Target, SpoIIAA-like protein from Aquimarina (the sequence may be one domain of it): MPYKINETLLSKHDIGIGSFYFYNNLLISEINEGVTMSVDNTKELYKLIDKYYGKSTPFVYIANRIHSYSFEPTGHYDFEKTFPNAKALAVVVYDKINTRAAEFEKVFVGPPMAIFNNVDKAIDWIQQYIPKD
Starting design, an antibody Fv with a heavy chain (H:) and a light chain (L:), each numbered sequentially from 1: VH: DVQLQESGPSLVKPSQTLSLTCSVTGDSVTSDAWSWIRKFPGNRLEYMGYVTRYGKINYNPSLKSRISITRDTSKNQYYLDLNSVTTEDTATYYCANFIRSYWGQGTLVTVSA VL: DIVLTQSPATLSVTPGNSVSLSCRASQSVGALLHWYQQKSHESPRLLIKYVSESVSGIPSRFSGSGSGTDFTLSINSVETEDFGMYFCQQTAVYPLTFGGGTKLEIK

The structures described here, and the verdicts on how well each design should bind, are all computed predictions that no experiment has tested.

## Round 1: L:A31I/Y94T

L:A31I/Y94T, one edit in CDR-L1 and one in CDR-L3, scored below the parent, so the starting design was kept. In the parent, L:Tyr94 made a backbone hydrogen bond to target Arg100 and laid its ring against target Phe104, while L:Ala31 only brushed target Thr36 and Ser70. The altered complex had no dependable predicted placement, so its new contacts can't be read. Threonine is smaller than tyrosine and has no aromatic ring to offer Phe104, which may have contributed, but the round can't separate that from the bulkier isoleucine at 31.

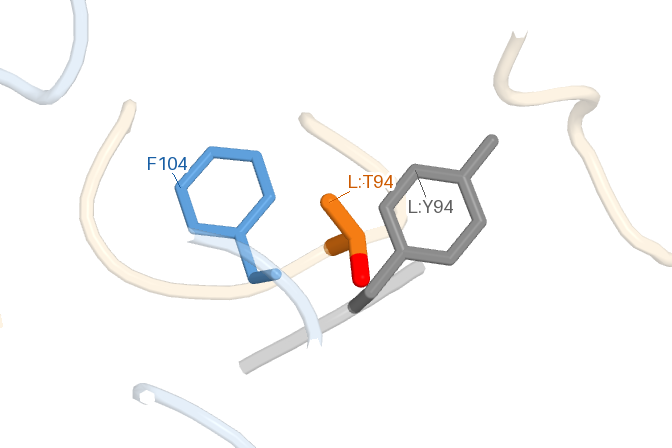
Close-up of L:Y94T beside target Phe104, with the old side chain in gray, the new one in orange and the target in blue. Only one of the repeated predictions is pictured each time, with dashes for its possible hydrogen bonds; the text goes by what most predictions agree on, which may be fewer bonds.

## Round 2: H:T52R/N58L

Two CDR-H2 edits, H:T52R/N58L, scored far below the parent, which stayed in place. H:Thr52 had used its side chain to hydrogen-bond the backbone of target Val107 while also packing against Val107 and Phe108; H:Asn58 had rested on Val107 too. With both changed, the prediction no longer settled on a reliable pose. A long, charged arginine is probably a poor replacement for a small side chain against this greasy patch, though the leucine may share the blame.

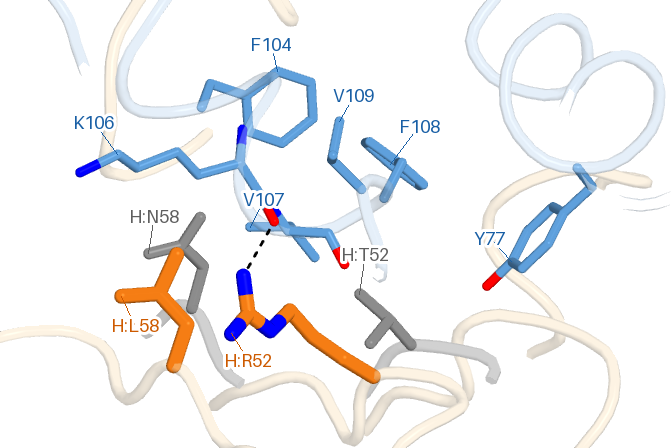
Close-up of H:T52R/N58L near target Tyr77, Phe104, Lys106, Val107, Phe108 and Val109.

## Round 3: L:E53K

L:E53K, a charge reversal in CDR-L2, scored level with the parent and wasn't carried forward. Neither the glutamate nor the lysine held a steady contact with the target. A side chain that touches little has little to gain or lose, which is the likely reason the swap went unnoticed.

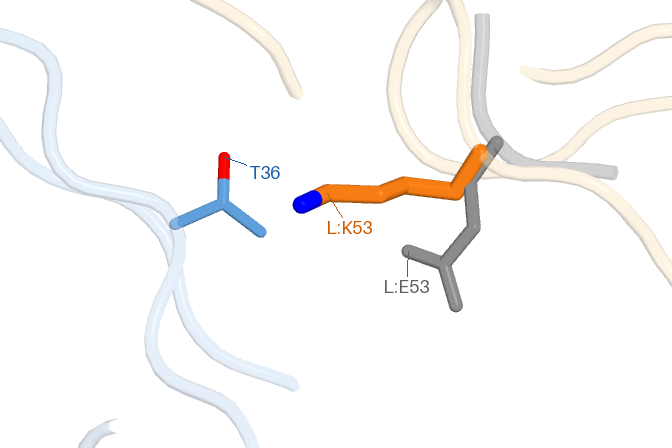
Close-up of L:E53K near target Thr36.

## Round 4: H:Y54D

H:Y54D, in CDR-H2, scored about the same as the parent, and the starting design remained. That was a surprisingly mild result given the contacts. H:Tyr54 had packed against target Tyr77, Phe108, Val109 and Gly110 and hydrogen-bonded target Glu80; H:Asp54 merely grazed Gly110. Nearby, H:Thr52 lost its hydrogen bond to the Val107 backbone and H:Asn58 its packing on Val107. The contacts alone don't explain why so much could go at so little predicted cost, but they suggest that this tyrosine was contributing less than its many neighbors implied.

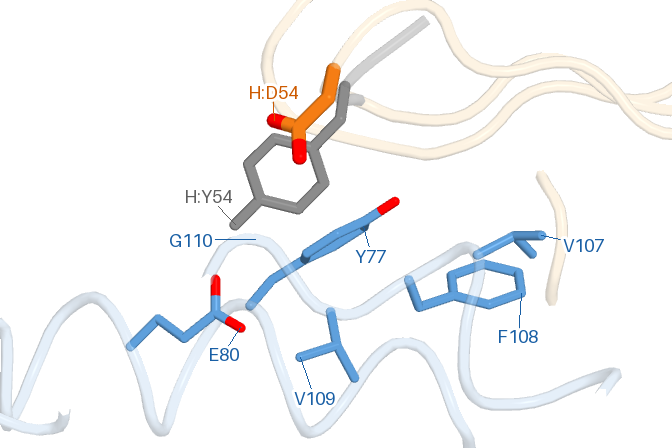
Close-up of H:Y54D near target Tyr77, Glu80, Val107, Phe108, Val109 and Gly110.

## Round 5: H:I99E

H:I99E, in CDR-H3, was another edit that scored on a par with the parent, and it was not kept. H:Ile99 had packed on target Glu72. H:Glu99 still did, and it added a hydrogen bond to target Thr74, but it also put a negative charge close to Glu72, which is negative itself. The new bond and the like-charge repulsion may roughly have canceled out.

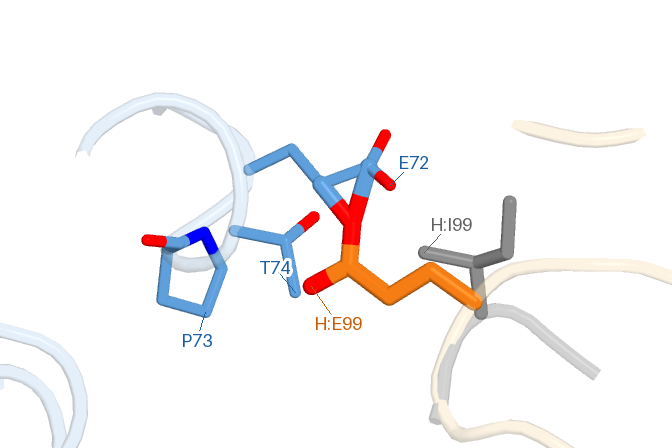
Close-up of H:I99E near target Glu72, Pro73 and Thr74.

## Round 6: H:S31W/K56M

H:S31W/K56M, pairing a CDR-H1 edit with one in CDR-H2, scored below the parent, which was retained. H:Ser31 had made only light contact with target Tyr77. H:Lys56 had done more, packing on target Val107 and hydrogen-bonding the backbone of Val109 through its side chain. The edited complex gave no trustworthy pose. Methionine can't replace the lysine's charged, hydrogen-bonding end, a plausible part of the loss, but the large tryptophan arrived at the same time and its share is unknown.

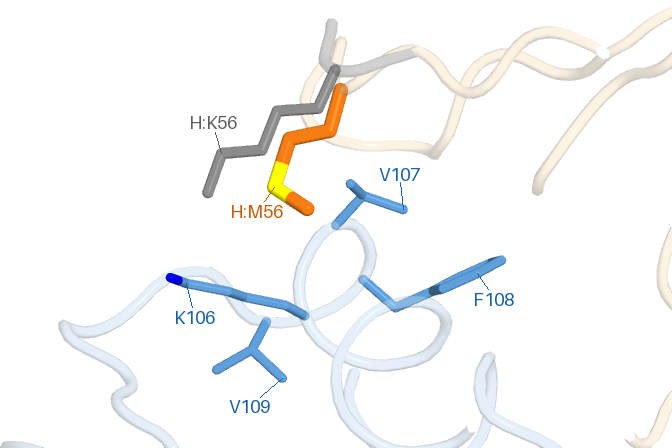
Close-up of H:K56M, laid onto the earlier design's pose, near target Lys106, Val107, Phe108 and Val109.

## Round 7: L:L32S

L:L32S, in CDR-L1, scored far above the parent and became the new parent. H:chain contacts aside, the change was local: L:Leu32 had packed on target Ser70, whereas L:Ser32 touched it only lightly. The visible gains came from a neighbor, as L:Tyr50 in CDR-L2 now packed on target Phe71 and hydrogen-bonded the backbone of Glu72 with its side chain. A likely reading is that a small, polar residue suits the polar Ser70 better than a greasy leucine and leaves L:Tyr50 freer to engage.

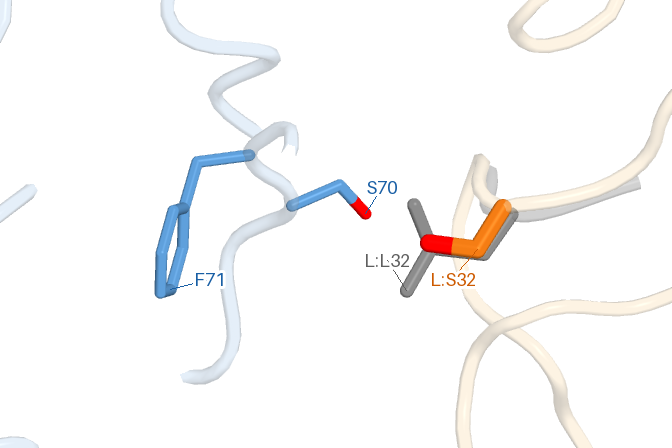
Close-up of L:L32S near target Ser70 and Phe71.

## Round 8: L:S32H

L:S32H returned to the same CDR-L1 position and scored below the parent, so L:Ser32 stayed. On paper the histidine did more, both hydrogen-bonding and packing on target Ser70, where the serine had barely made contact. Yet L:Tyr50 lost its packing on target Phe71. Histidine is polar but much larger than serine, so size as well as polarity probably matters here.

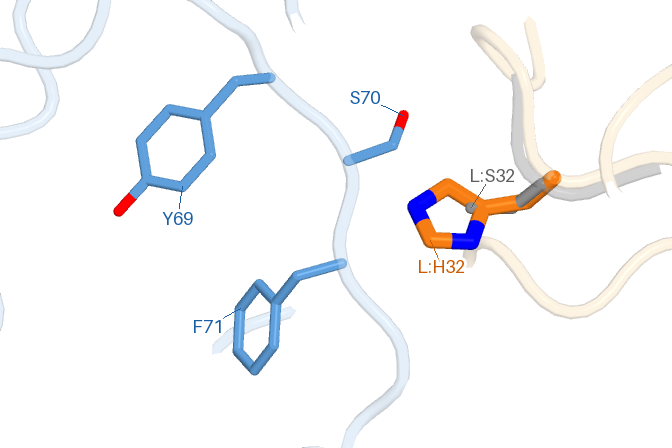
Close-up of L:S32H near target Tyr69, Ser70 and Phe71.

## Round 9: H:Y54K/L:E53K

H:Y54K/L:E53K combined edits at two positions already visited, and it scored far below the parent, which was left unchanged. H:Tyr54 still had its broad contacts with target Tyr77, Phe108, Val109 and Gly110 and its hydrogen bond to Glu80; L:Glu53 just reached target Thr36. No confident arrangement emerged for the pair. L:E53K had been neutral alone in the starting design, but that doesn't prove it harmless here, and the contacts offer no clear explanation for so large a drop.

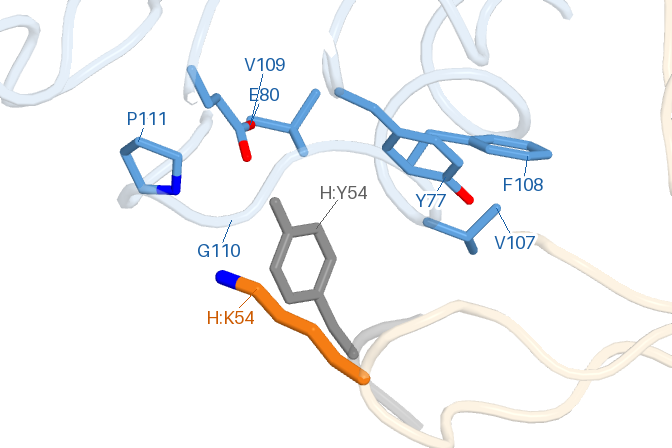
Close-up of H:Y54K near target Tyr77, Glu80, Val107, Phe108, Val109, Gly110 and Pro111.

## Round 10: L:G30N/A92N

L:G30N/A92N, with asparagines placed in CDR-L1 and CDR-L3, scored above the parent and was carried forward. L:Gly30 had only skimmed target Ser70; L:Asn30 lightly touched Ser68, Tyr69, Ser70 and Asn98. L:Ala92 had brushed Ala101 and Phe104, and L:Asn92 added a slight touch on Ile97. Polar side chains with more reach plausibly suit the largely polar surface near L:30, but the two edits were never tested apart.

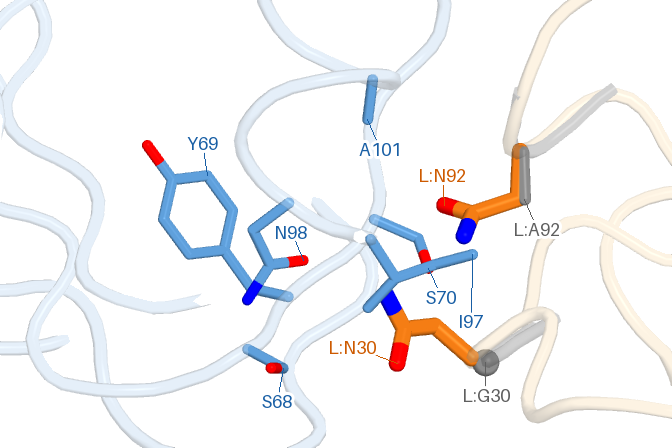
Close-up of L:G30N/A92N near target Ser68, Tyr69, Ser70, Ile97, Asn98 and Ala101.

## Round 11: H:Y54K/N58G

H:Y54K/N58G, both in CDR-H2, scored above the parent and replaced it. The contact list hardly foretells this. H:Tyr54 gave up its packing and its hydrogen bond to target Glu80, and H:Lys54 had no steady partner; H:Asn58 had barely met target Phe104, and H:Gly58 met nothing. H:Thr52 also lost its contacts with Val107, and H:Phe98 its packing on Pro73. The one listed gain was a hydrogen bond from L:Asn30 to target Asn98. That may have helped, but the improvement remains largely unexplained and belongs to the pair.

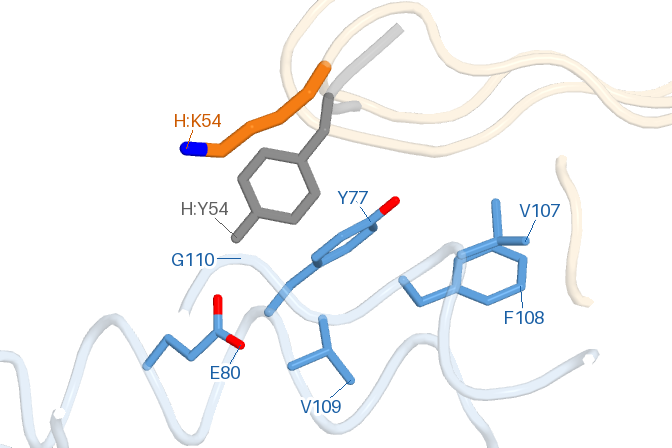
Close-up of H:Y54K near target Tyr77, Glu80, Val107, Phe108, Val109 and Gly110.

## Round 12: H:Y50I

H:Y50I, in CDR-H2, scored far below the parent, so H:Tyr50 was kept. The tyrosine had packed on target Phe104, Val107 and Phe108; the isoleucine held only Phe108. There were compensations, including a salt bridge from H:Lys54 to target Glu80, renewed packing of H:Thr52 on Val107 and a hydrogen bond from H:Lys56 to the Val109 backbone. Against them, H:Arg53 lost its backbone hydrogen bond to Tyr77, H:Ile99 its packing on Glu72 and L:Asn30 its bond to Asn98. Losing a broad aromatic side chain from a hydrophobic patch probably outweighed the gains.

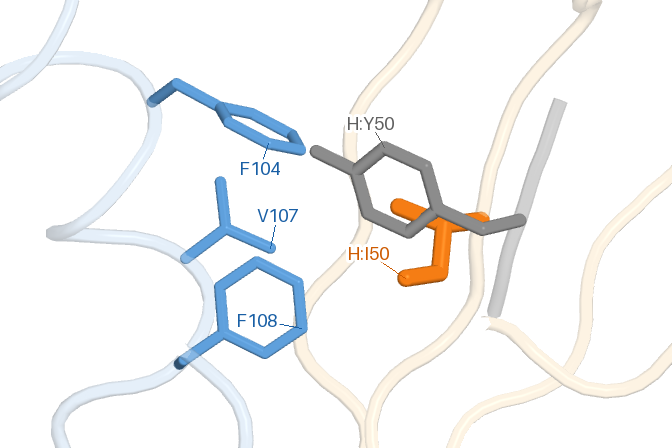
Close-up of H:Y50I near target Phe104, Val107 and Phe108.

## Round 13: H:A33V/L:Y94L

H:A33V/L:Y94L, spanning CDR-H1 and CDR-L3, scored below the parent and was dropped. H:Val33 packed on target Val107 and Phe108, where H:Ala33 had only grazed Thr74, Tyr77 and Phe108. L:Leu94 kept both the backbone hydrogen bond to Arg100 and the packing on Phe104. Elsewhere, H:Arg53 lost its backbone bond to Tyr77, H:Phe98 its packing on Thr74 and H:Ile99 its packing on Glu72. The larger valine may have disturbed its neighbors, though the paired edit prevents a firm assignment.

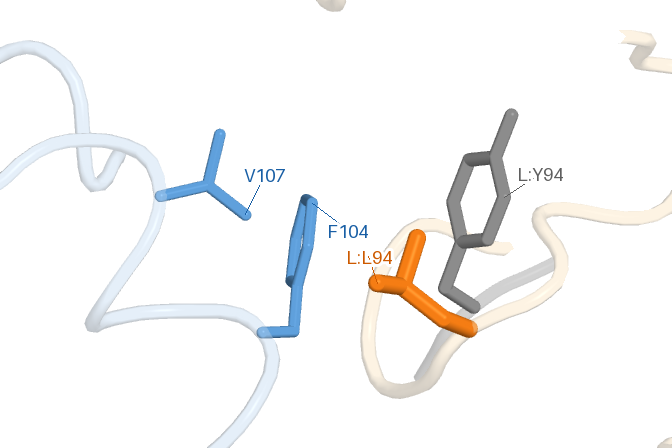
Close-up of L:Y94L near target Phe104 and Val107.

## Round 14: L:T91S/Y94L

L:T91S/Y94L, both in CDR-L3, also scored below the parent, which stood. Contacts hardly moved: residue 91 lightly touched target Phe104 as either threonine or serine, and L:Leu94 again preserved the Arg100 backbone bond and the Phe104 packing. The listed contacts therefore don't account for the drop. Leucine's lack of an aromatic ring is one possible cause, but L:T91S could also have contributed.

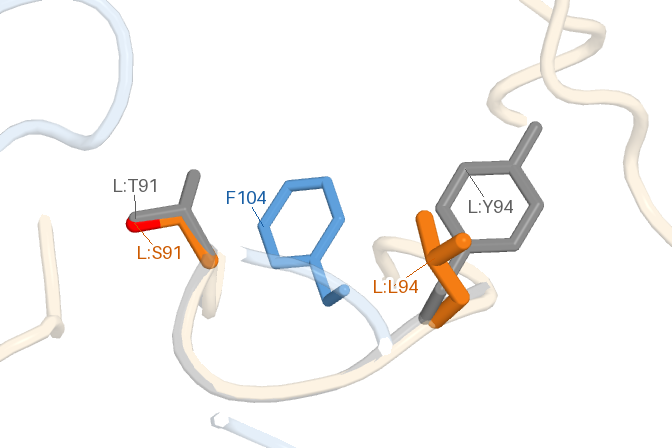
Close-up of L:Y94L/T91S near target Phe104.

The best design was therefore the parent set in round 11, carrying L:L32S, L:G30N/A92N and H:Y54K/N58G. It scored far above the starting design.

Final design: VH: DVQLQESGPSLVKPSQTLSLTCSVTGDSVTSDAWSWIRKFPGNRLEYMGYVTRKGKIGYNPSLKSRISITRDTSKNQYYLDLNSVTTEDTATYYCANFIRSYWGQGTLVTVSA VL: DIVLTQSPATLSVTPGNSVSLSCRASQSVNASLHWYQQKSHESPRLLIKYVSESVSGIPSRFSGSGSGTDFTLSINSVETEDFGMYFCQQTNVYPLTFGGGTKLEIK

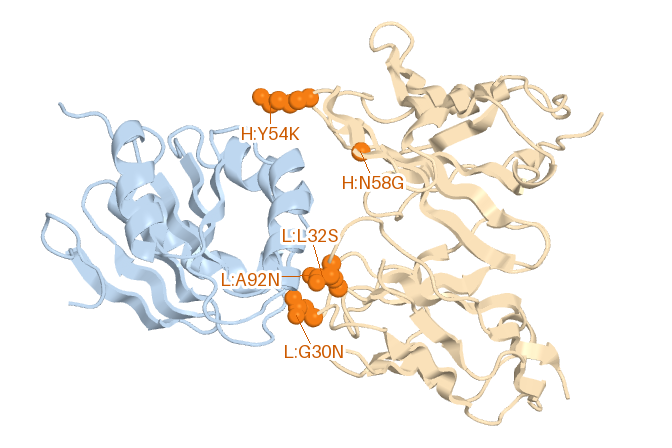
The whole final complex, with the target in pale blue, the binder in pale orange and the side chains that differ from the start as orange spheres.

## What this target wants from a binder

The predictions favor an aromatic anchor on the hydrophobic patch formed by target Phe104, Val107 and Phe108. H:Tyr50 fills that role, and isoleucine was a poor substitute. L:Tyr94 also looks worth keeping against Phe104: threonine and leucine appeared only in lower-scoring designs, though always alongside another edit.

Around target Ser70, the clearest lesson is to stay small and polar. At L:32, serine was favored over both leucine and histidine, and it left L:Tyr50 to work against Phe71 and Glu72. Asparagine at L:30, introduced with L:A92N, is a promising match for the polar stretch reaching Asn98.

Other positions call for caution. H:Thr52 and H:Lys56 are sensible to leave alone, but their replacements were tested only in pairs. H:54 tolerated aspartate, and lysine there appeared in both a much weaker pair and a better one, so its partners and background seem to matter. At H:99, glutamate brought no net gain beside the negative Glu72. What the predictions advise against most is trading away H:Tyr50's aromatic ring, or putting bulk at L:32. A longer contact list alone is no guarantee of a better design.